A histidine on the face of a helix is the signature residue of this site, which belongs to an Hpt domain-containing protein from Aeromonas. The binder is a nanobody, numbered sequentially along its chain. The structures and outcomes here are all model-based predictions, and none has been tested experimentally.

Target sequence: GISWLTLFGDEEVARSMAREYLEANRQDGEDMMLALARQDTQALVETAHRIKGAARMVGQQALATEAAQLEAAARLKQLDRLDELGQTVQALMDAIRGEMELWLDE

Starting nanobody: QVQLQESGGGLVQAGGSLRLSCAGSGRLSDYLMVAWFRQAPGKEREFVSSILSGRPFLVYRDSVKGRFTIARDNAANAVYLQMNSLKPEDTAVYYCAAIDDEEEKAYWGQGTQVTVSS

A model of the two together, with the target as the first chain:
Amino acid sequence: GISWLTLFGDEEVARSMAREYLEANRQDGEDMMLALARQDTQALVETAHRIKGAARMVGQQALATEAAQLEAAARLKQLDRLDELGQTVQALMDAIRGEMELWLDE
Amino acid sequence: QVQLQESGGGLVQAGGSLRLSCAGSGRLSDYLMVAWFRQAPGKEREFVSSILSGRPFLVYRDSVKGRFTIARDNAANAVYLQMNSLKPEDTAVYYCAAIDDEEEKAYWGQGTQVTVSS
């Protein structure tokens, strides 16, 4: 959103970054849910790492923090924590996606 | 604090190509992203392209999309901007920057001149 204008100083660029993020958000969310359903901890490590990087790119610290916790839990194979962490990450990704879609339609 | 050095600029005819390089004194992958900006005489500096560290997130200004390609070589500790189908309006000094989101700072190179003649 607006915070991206400060980083790049150009609304055209901020909108381009938002479109790239939305594509990544959709794909990473699907990958995360599949990995959770399969209890595939290596896939979760990789997917959470991607989610964390994308979140930092768009200035979403809460999502970056939760993705880092999911990554760490998956790396440590803490299976009893993965579903709750995954649901938290997905909820944040959904909220960010909705906000960005509204902003892009303006 | 990283020090950046751009290279690869020069004079080229419209339709030609150049490849710019950005080399860092410290690891570029330690920063959130590396970006290219350009500044034409009498104009404000404008974003051209960026690449996020550790992932294939590539962002381009619309006017260069399809003509410019940003790439990273971690082994060489460098980021490149391949510029194809150059136009006179691409004439500018090109700067690379390493973006530190935690300190909210950009570390800038000295710039390299690109001149595209008709």

The histidine is the target's His49, and its helix continues through Arg50, Gly53, Ala54, Arg56 and Met57. The site also takes in a helical stretch from Glu12 to Asp28 and a loop around Leu7 and Phe8. At the start, the nanobody's Met33, Phe47, Leu52, Phe57 and Val59 cover a largely hydrophobic surface, while its Arg55, Arg61 and Asp101 pair with the target's Asp28, Asp10 and Arg56, respectively.

The first candidate, D101T in CDR3, is classed as affinity-reducing in the prediction. The binder's Asp101 forms a salt bridge with the target's Arg56, which a neutral threonine cannot do. The variant has no reliable pose, so blaming the lost bridge is only an inference.

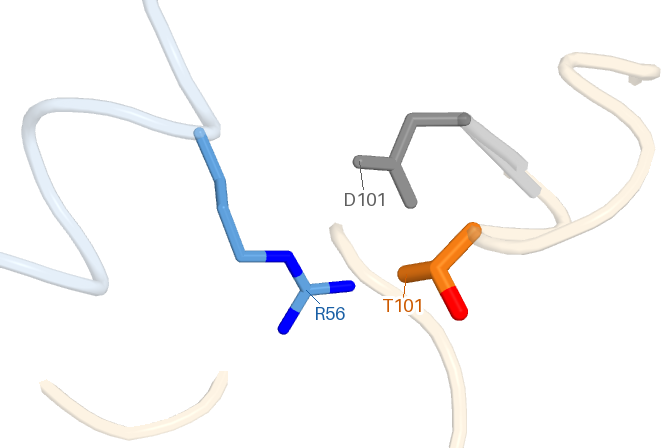
D101T laid onto the earlier design's pose beside the target's Arg56, with the old side chain gray, the new one orange and target residues blue. The close-ups each come from a single predicted structure, whose polar contacts are dashed; the text counts only contacts that most of the models share.

In silico, L32F in CDR1 together with R55N in CDR2 should leave affinity about unchanged. The binder's Leu32 lies against the target's Arg56, and phenylalanine reaches Met57 as well. Asn55 keeps the arginine's hydrogen bond to the backbone of the target's Arg50, giving up both the Asp28 salt bridge and the like-charge encounter with Arg50. Gains and losses may cancel, but the two mutations cannot be separated here.

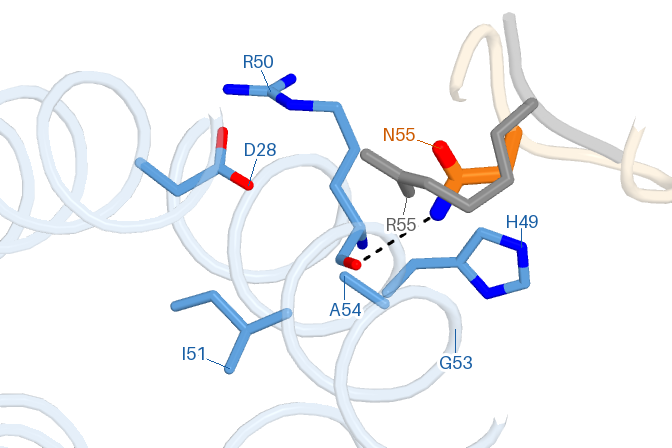
R55N with the target's Asp28, His49, Arg50 and neighbouring residues.

The L52V variant's predicted binding parallels that of the best design so far. Leucine and valine at this CDR2 position both touch the target's Met57, so the shorter hydrophobic side chain seems sufficient, though it offers no advantage.

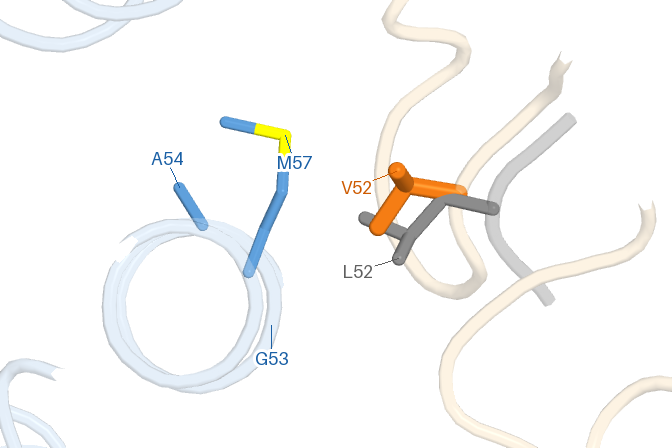
L52V with the target's Gly53, Ala54 and Met57.

L58N, also in CDR2, comes out as affinity-neutral in the model. Either side chain only grazes the target's Glu20, which probably explains why polarity matters so little here. The starting design remains the reference.

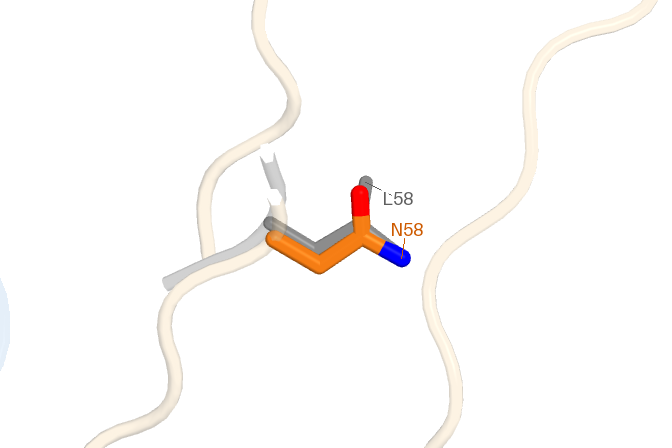
L58N, with no target residue close enough to be drawn.

By calculation, L32E should lower affinity for the target. A glutamate might seem a natural partner for the target's Arg56, but the model finds no dependable pose for it. Perhaps the leucine's nonpolar contact with that arginine is worth more than an extra charge.

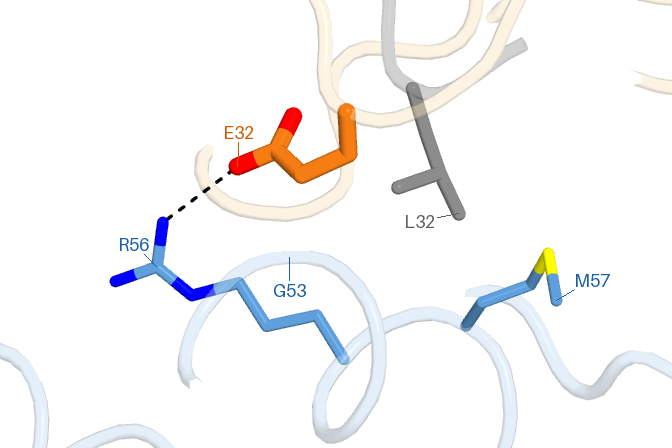
L32E with the target's Gly53, Arg56 and Met57.

The G54D variant's modelled binding outperforms the best design so far. Glycine at this CDR2 position makes no consistent contact, whereas aspartate rests against the target's His49. A short acidic side chain plausibly suits the histidine and its basic surroundings. Asp54 is carried forward.

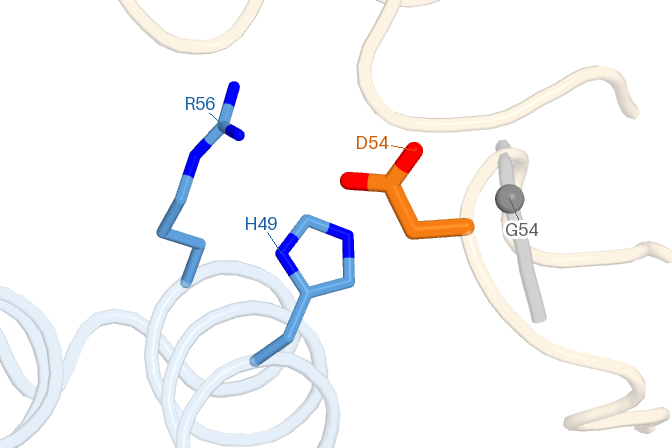
G54D with the target's His49 and Arg56.

The pair F57I in CDR2 and D100W in CDR3 is predicted to be strongly affinity-enhancing. Ile57 keeps the phenylalanine's contacts with the target's Glu20, Ala24, Ala54 and Met57, losing Tyr21. Trp100 just brushes Arg56, where the aspartate had no stable contact. Meanwhile the binder's Glu102 takes over the Arg56 salt bridge from Asp101, and its Arg55 gains contact with Ala24 and a hydrogen bond to Gln27. The interface may be settling into a closer fit, but neither mutation can claim the credit alone. Both are kept.

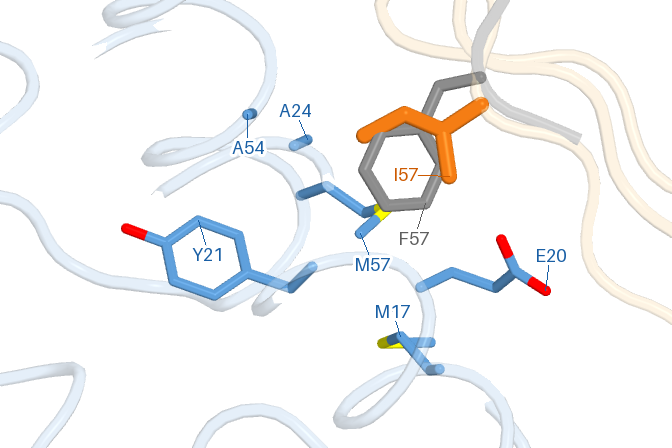
F57I with the target's Met17, Glu20, Tyr21, Ala24, Ala54 and Met57.

In silico, L32F on its own should lower affinity sharply. The ring adds the target's Gly53 and Met57 to the leucine's Arg56 contact, yet the binder loses Glu102's bridge to Arg56 and Glu104's hydrogen bond to the Leu7 backbone. The extra bulk may displace CDR3. The earlier neutral result came in another background and alongside R55N, either of which could have hidden this cost.

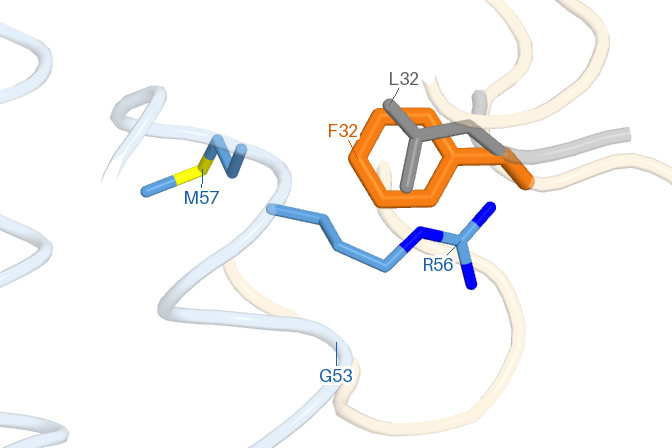
L32F with the target's Gly53, Arg56 and Met57.

The R55W variant's predicted binding falls far below the best design so far. Tryptophan still leans on the target's Arg50 but abandons Ala24, the Gln27 hydrogen bond and the Asp28 salt bridge. The binder's Glu104 also lets go of Leu7. A large aromatic group seems ill suited to this charged corner.

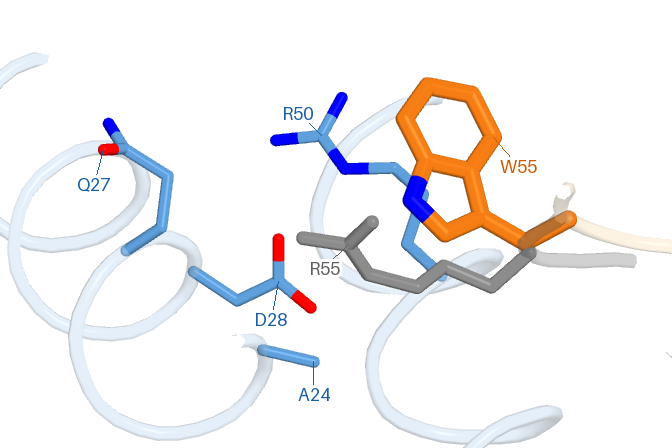
R55W with the target's Ala24, Gln27, Asp28 and Arg50.

E102Y in CDR3 is classed as affinity-neutral by the calculation. Tyrosine trades the Arg56 salt bridge for hydrogen bonds to the target's Ser3 and the Trp4 backbone, and packs against those residues, Val58 and Gly59. The binder's Asp54 and Asp101 step in to pair with Arg56, but Asp54 loses a hydrogen bond to His49 and Glu104 loses its hold on Leu7. It looks like an even exchange, and Glu102 stays.

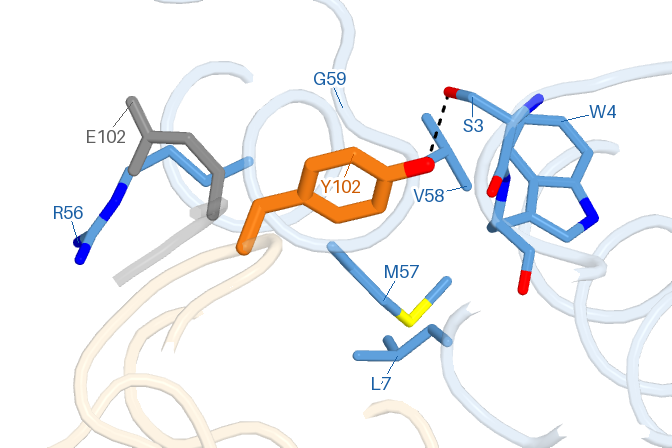
E102Y with the target's Ser3, Trp4, Arg56, Val58, Gly59 and nearby residues.

In the model, R55K should reduce affinity greatly. Lysine preserves the salt bridge to the target's Asp28 and the contact with Ala24, and it still puts a positive charge near Arg50. The Gln27 hydrogen bond goes, but that seems a small change for so large a drop. Pairing with Asp28 is evidently not enough.

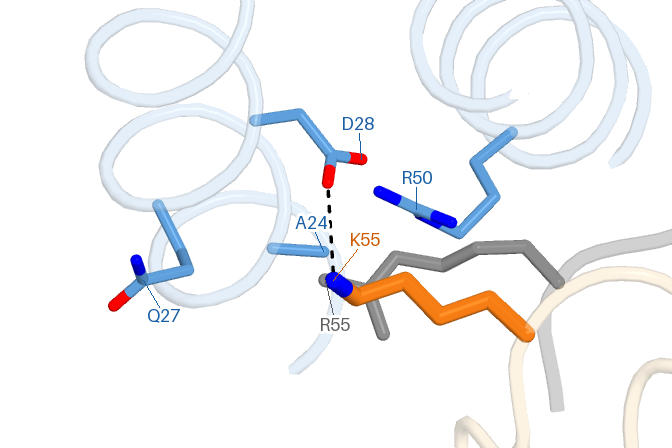
R55K with the target's Ala24, Gln27, Asp28 and Arg50.

The D54L variant's computed binding underperforms the best design so far. Leucine touches the target's His49 and Gly53 but cannot reproduce the aspartate's hydrogen bond to the histidine. That suggests polar recognition matters here more than simply filling the space.

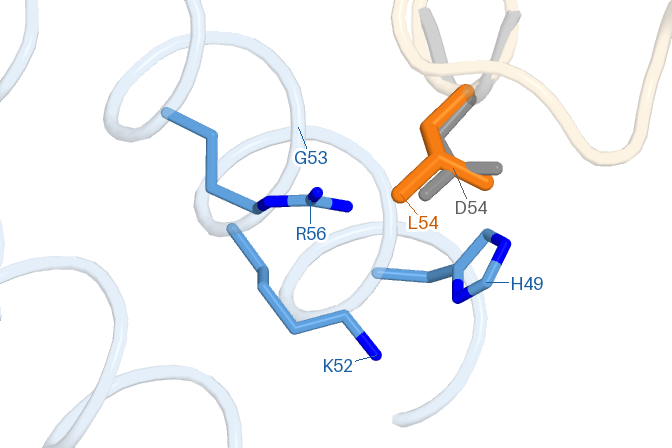
D54L with the target's His49, Lys52, Gly53 and Arg56.

L32Y is predicted to be strongly affinity-reducing. With tyrosine replacing the leucine that lies against the target's Arg56, no convincing pose emerges. There are no new contacts to read, but the result agrees with the idea that an aromatic ring crowds this position.

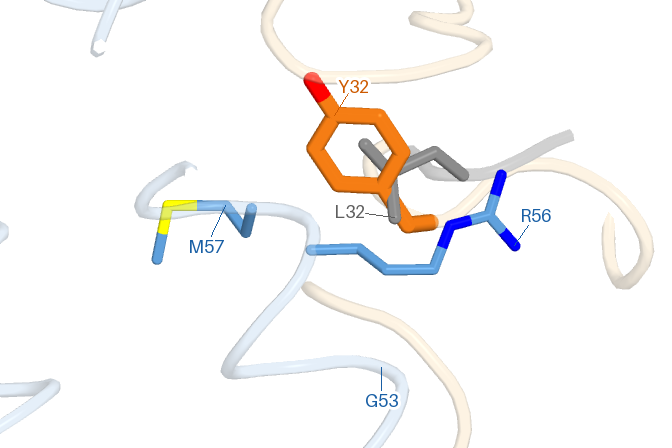
L32Y with the target's Gly53, Arg56 and Met57.

In silico, R55E should raise affinity for the target. Glutamate gives up the target's Ala24, Gln27 and Asp28 as partners, and even sits near Asp28's like charge. However, it keeps contact with Arg50 without confronting it with a positive charge, while the binder's Leu52 gains Ala54 and its Asp54 gains Gly53. CDR2 may now sit more snugly on that helix. Relief of repulsion cannot be the whole story, since tryptophan also removes the charge and fares badly. Glu55 is carried forward.

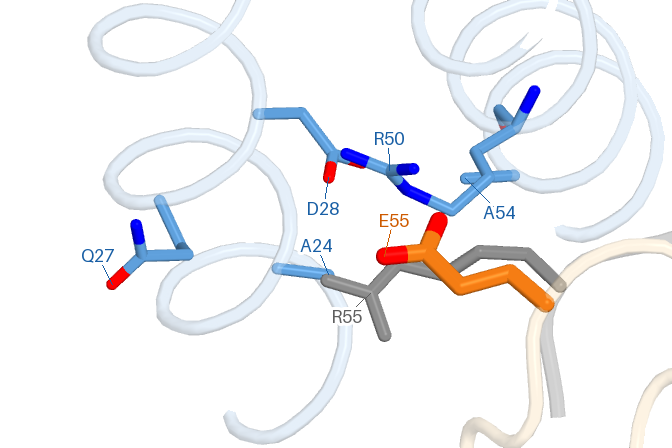
R55E with the target's Ala24, Gln27, Asp28, Arg50 and Ala54.

With D54E in CDR2 and E104K in CDR3, predicted binding trails the best design so far. The longer Glu54 hydrogen-bonds to the backbone of the target's Gly53 instead of to His49, while Lys104 touches Leu7 as the glutamate does. The binder also loses Leu52's contact with Ala54 and Glu102's bridge to Arg56. Either mutation, or both, could be responsible.

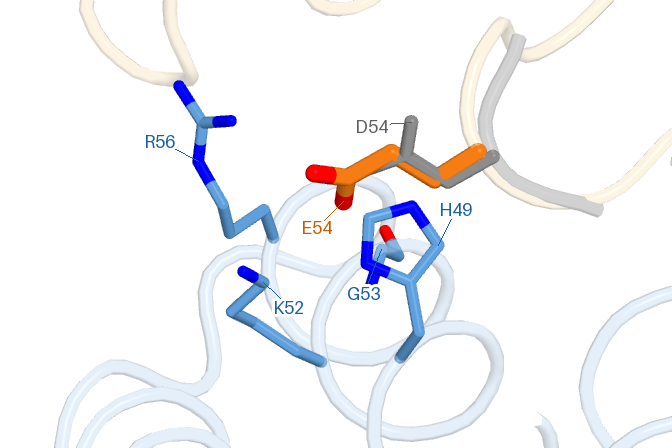
D54E with the target's His49, Lys52, Gly53 and Arg56.

E103K in CDR3 is classed as affinity-enhancing in the prediction. Neither side chain makes lasting contact with the target, so the effect appears indirect. The binder's Met33 and Phe47 now pack against the target's Leu7, which Glu104 stops packing against, and Glu55 forms a salt bridge with Arg50. Reversing one charge in a very acidic loop may change how that loop settles. Lys103 is kept.

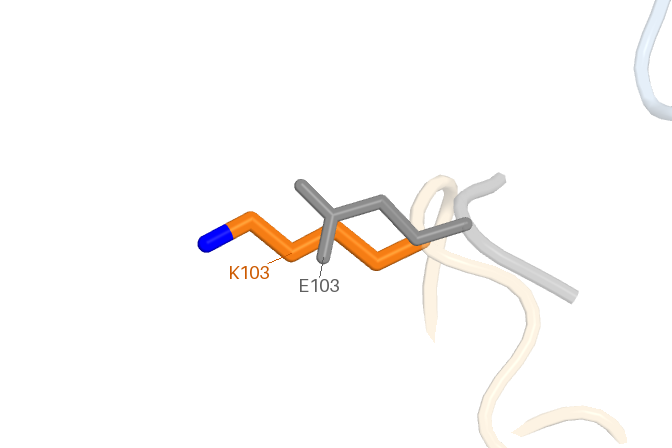
E103K, with no target residue close enough to be drawn.

By calculation, E104V should weaken binding severely. The binder's Glu104 now lies along the target's Leu5 and Thr6, hydrogen-bonding to Thr6 and to the backbone of Thr6 and Leu7. Valine's side chain can make no hydrogen bonds, and the variant yields no trustworthy pose. The glutamate probably anchors CDR3 to this loop.

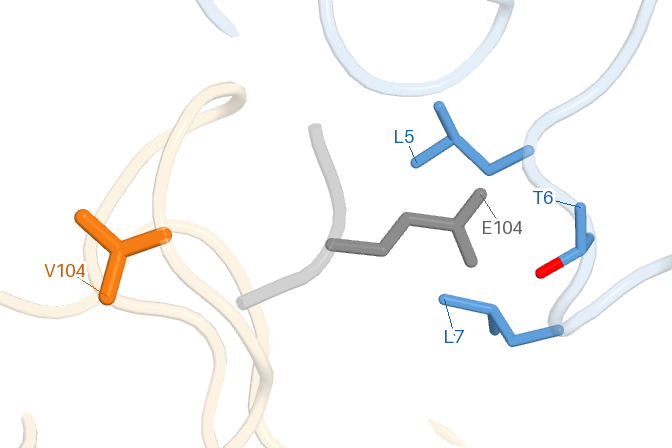
E104V laid onto the earlier design's pose, with the target's Leu5, Thr6 and Leu7.

The D101N variant's modelled binding is far poorer than that of the best design so far. Asp101 only skims the target's Arg56, and asparagine skims Arg56 and Trp4, so direct contacts explain little. Farther away, the binder's Ile99 gains Phe8, but Met33 and Phe47 lose Leu7, and Glu55 loses its bridge to Arg50. Since threonine also does poorly here, the negative charge may help organise the interface even without a salt bridge.

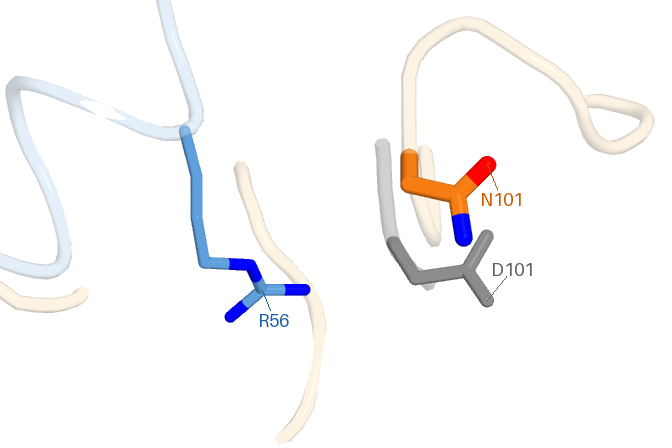
D101N with the target's Arg56.

The best design overall carries G54D, R55E, F57I, D100W and E103K. It has a confidently modelled interface and is predicted to bind far better than the starting nanobody.

Final nanobody: QVQLQESGGGLVQAGGSLRLSCAGSGRLSDYLMVAWFRQAPGKEREFVSSILSDEPILVYRDSVKGRFTIARDNAANAVYLQMNSLKPEDTAVYYCAAIWDEKEKAYWGQGTQVTVSS

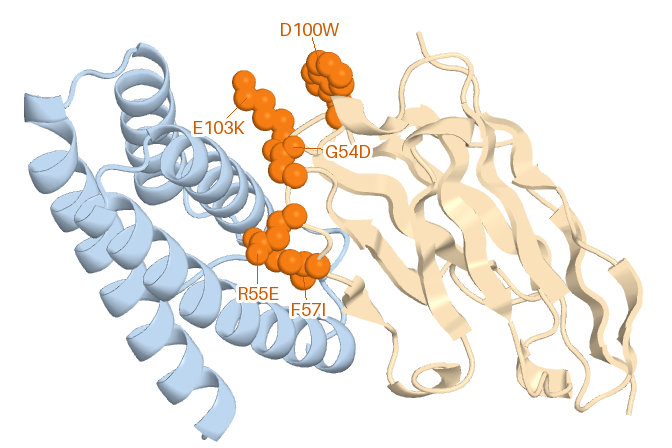
The whole final complex, with the target pale blue, the binder pale orange and the side chains that differ from the start as orange spheres.

For this target, the predictions favor a hydrophobic centre with carefully placed acids around it. The binder's Met33, Phe47, Val59 and Ile99 cover the target's Leu7, Phe8, Val13 and Met17, while its Leu52 and Ile57 meet Ala54 and Met57. Position 32 does best with leucine against Arg56. At the rim, the favored binder residues are a short Asp54 hydrogen-bonding to His49, Glu55 facing Arg50, and Glu104 gripping the Thr6 and Leu7 backbone. Glu102 supplies an acidic partner for Arg56, and the framework's Arg61 pairs with Asp10 and Glu12. Within CDR3, the models prefer aspartate at 101 and lysine at 103, although neither touches the target much. Trp100 is supported only in combination with Ile57.

There is some latitude on the binder, with valine at 52, asparagine at 58 and tyrosine at 102 each about neutral where tried. The predictions argue against aromatic rings or glutamate at 32, leucine at 54, lysine or tryptophan at 55, removing the charge at 101, and valine at 104. They favor a side chain that preserves the contacts of the surrounding loops over one that merely touches more of the target.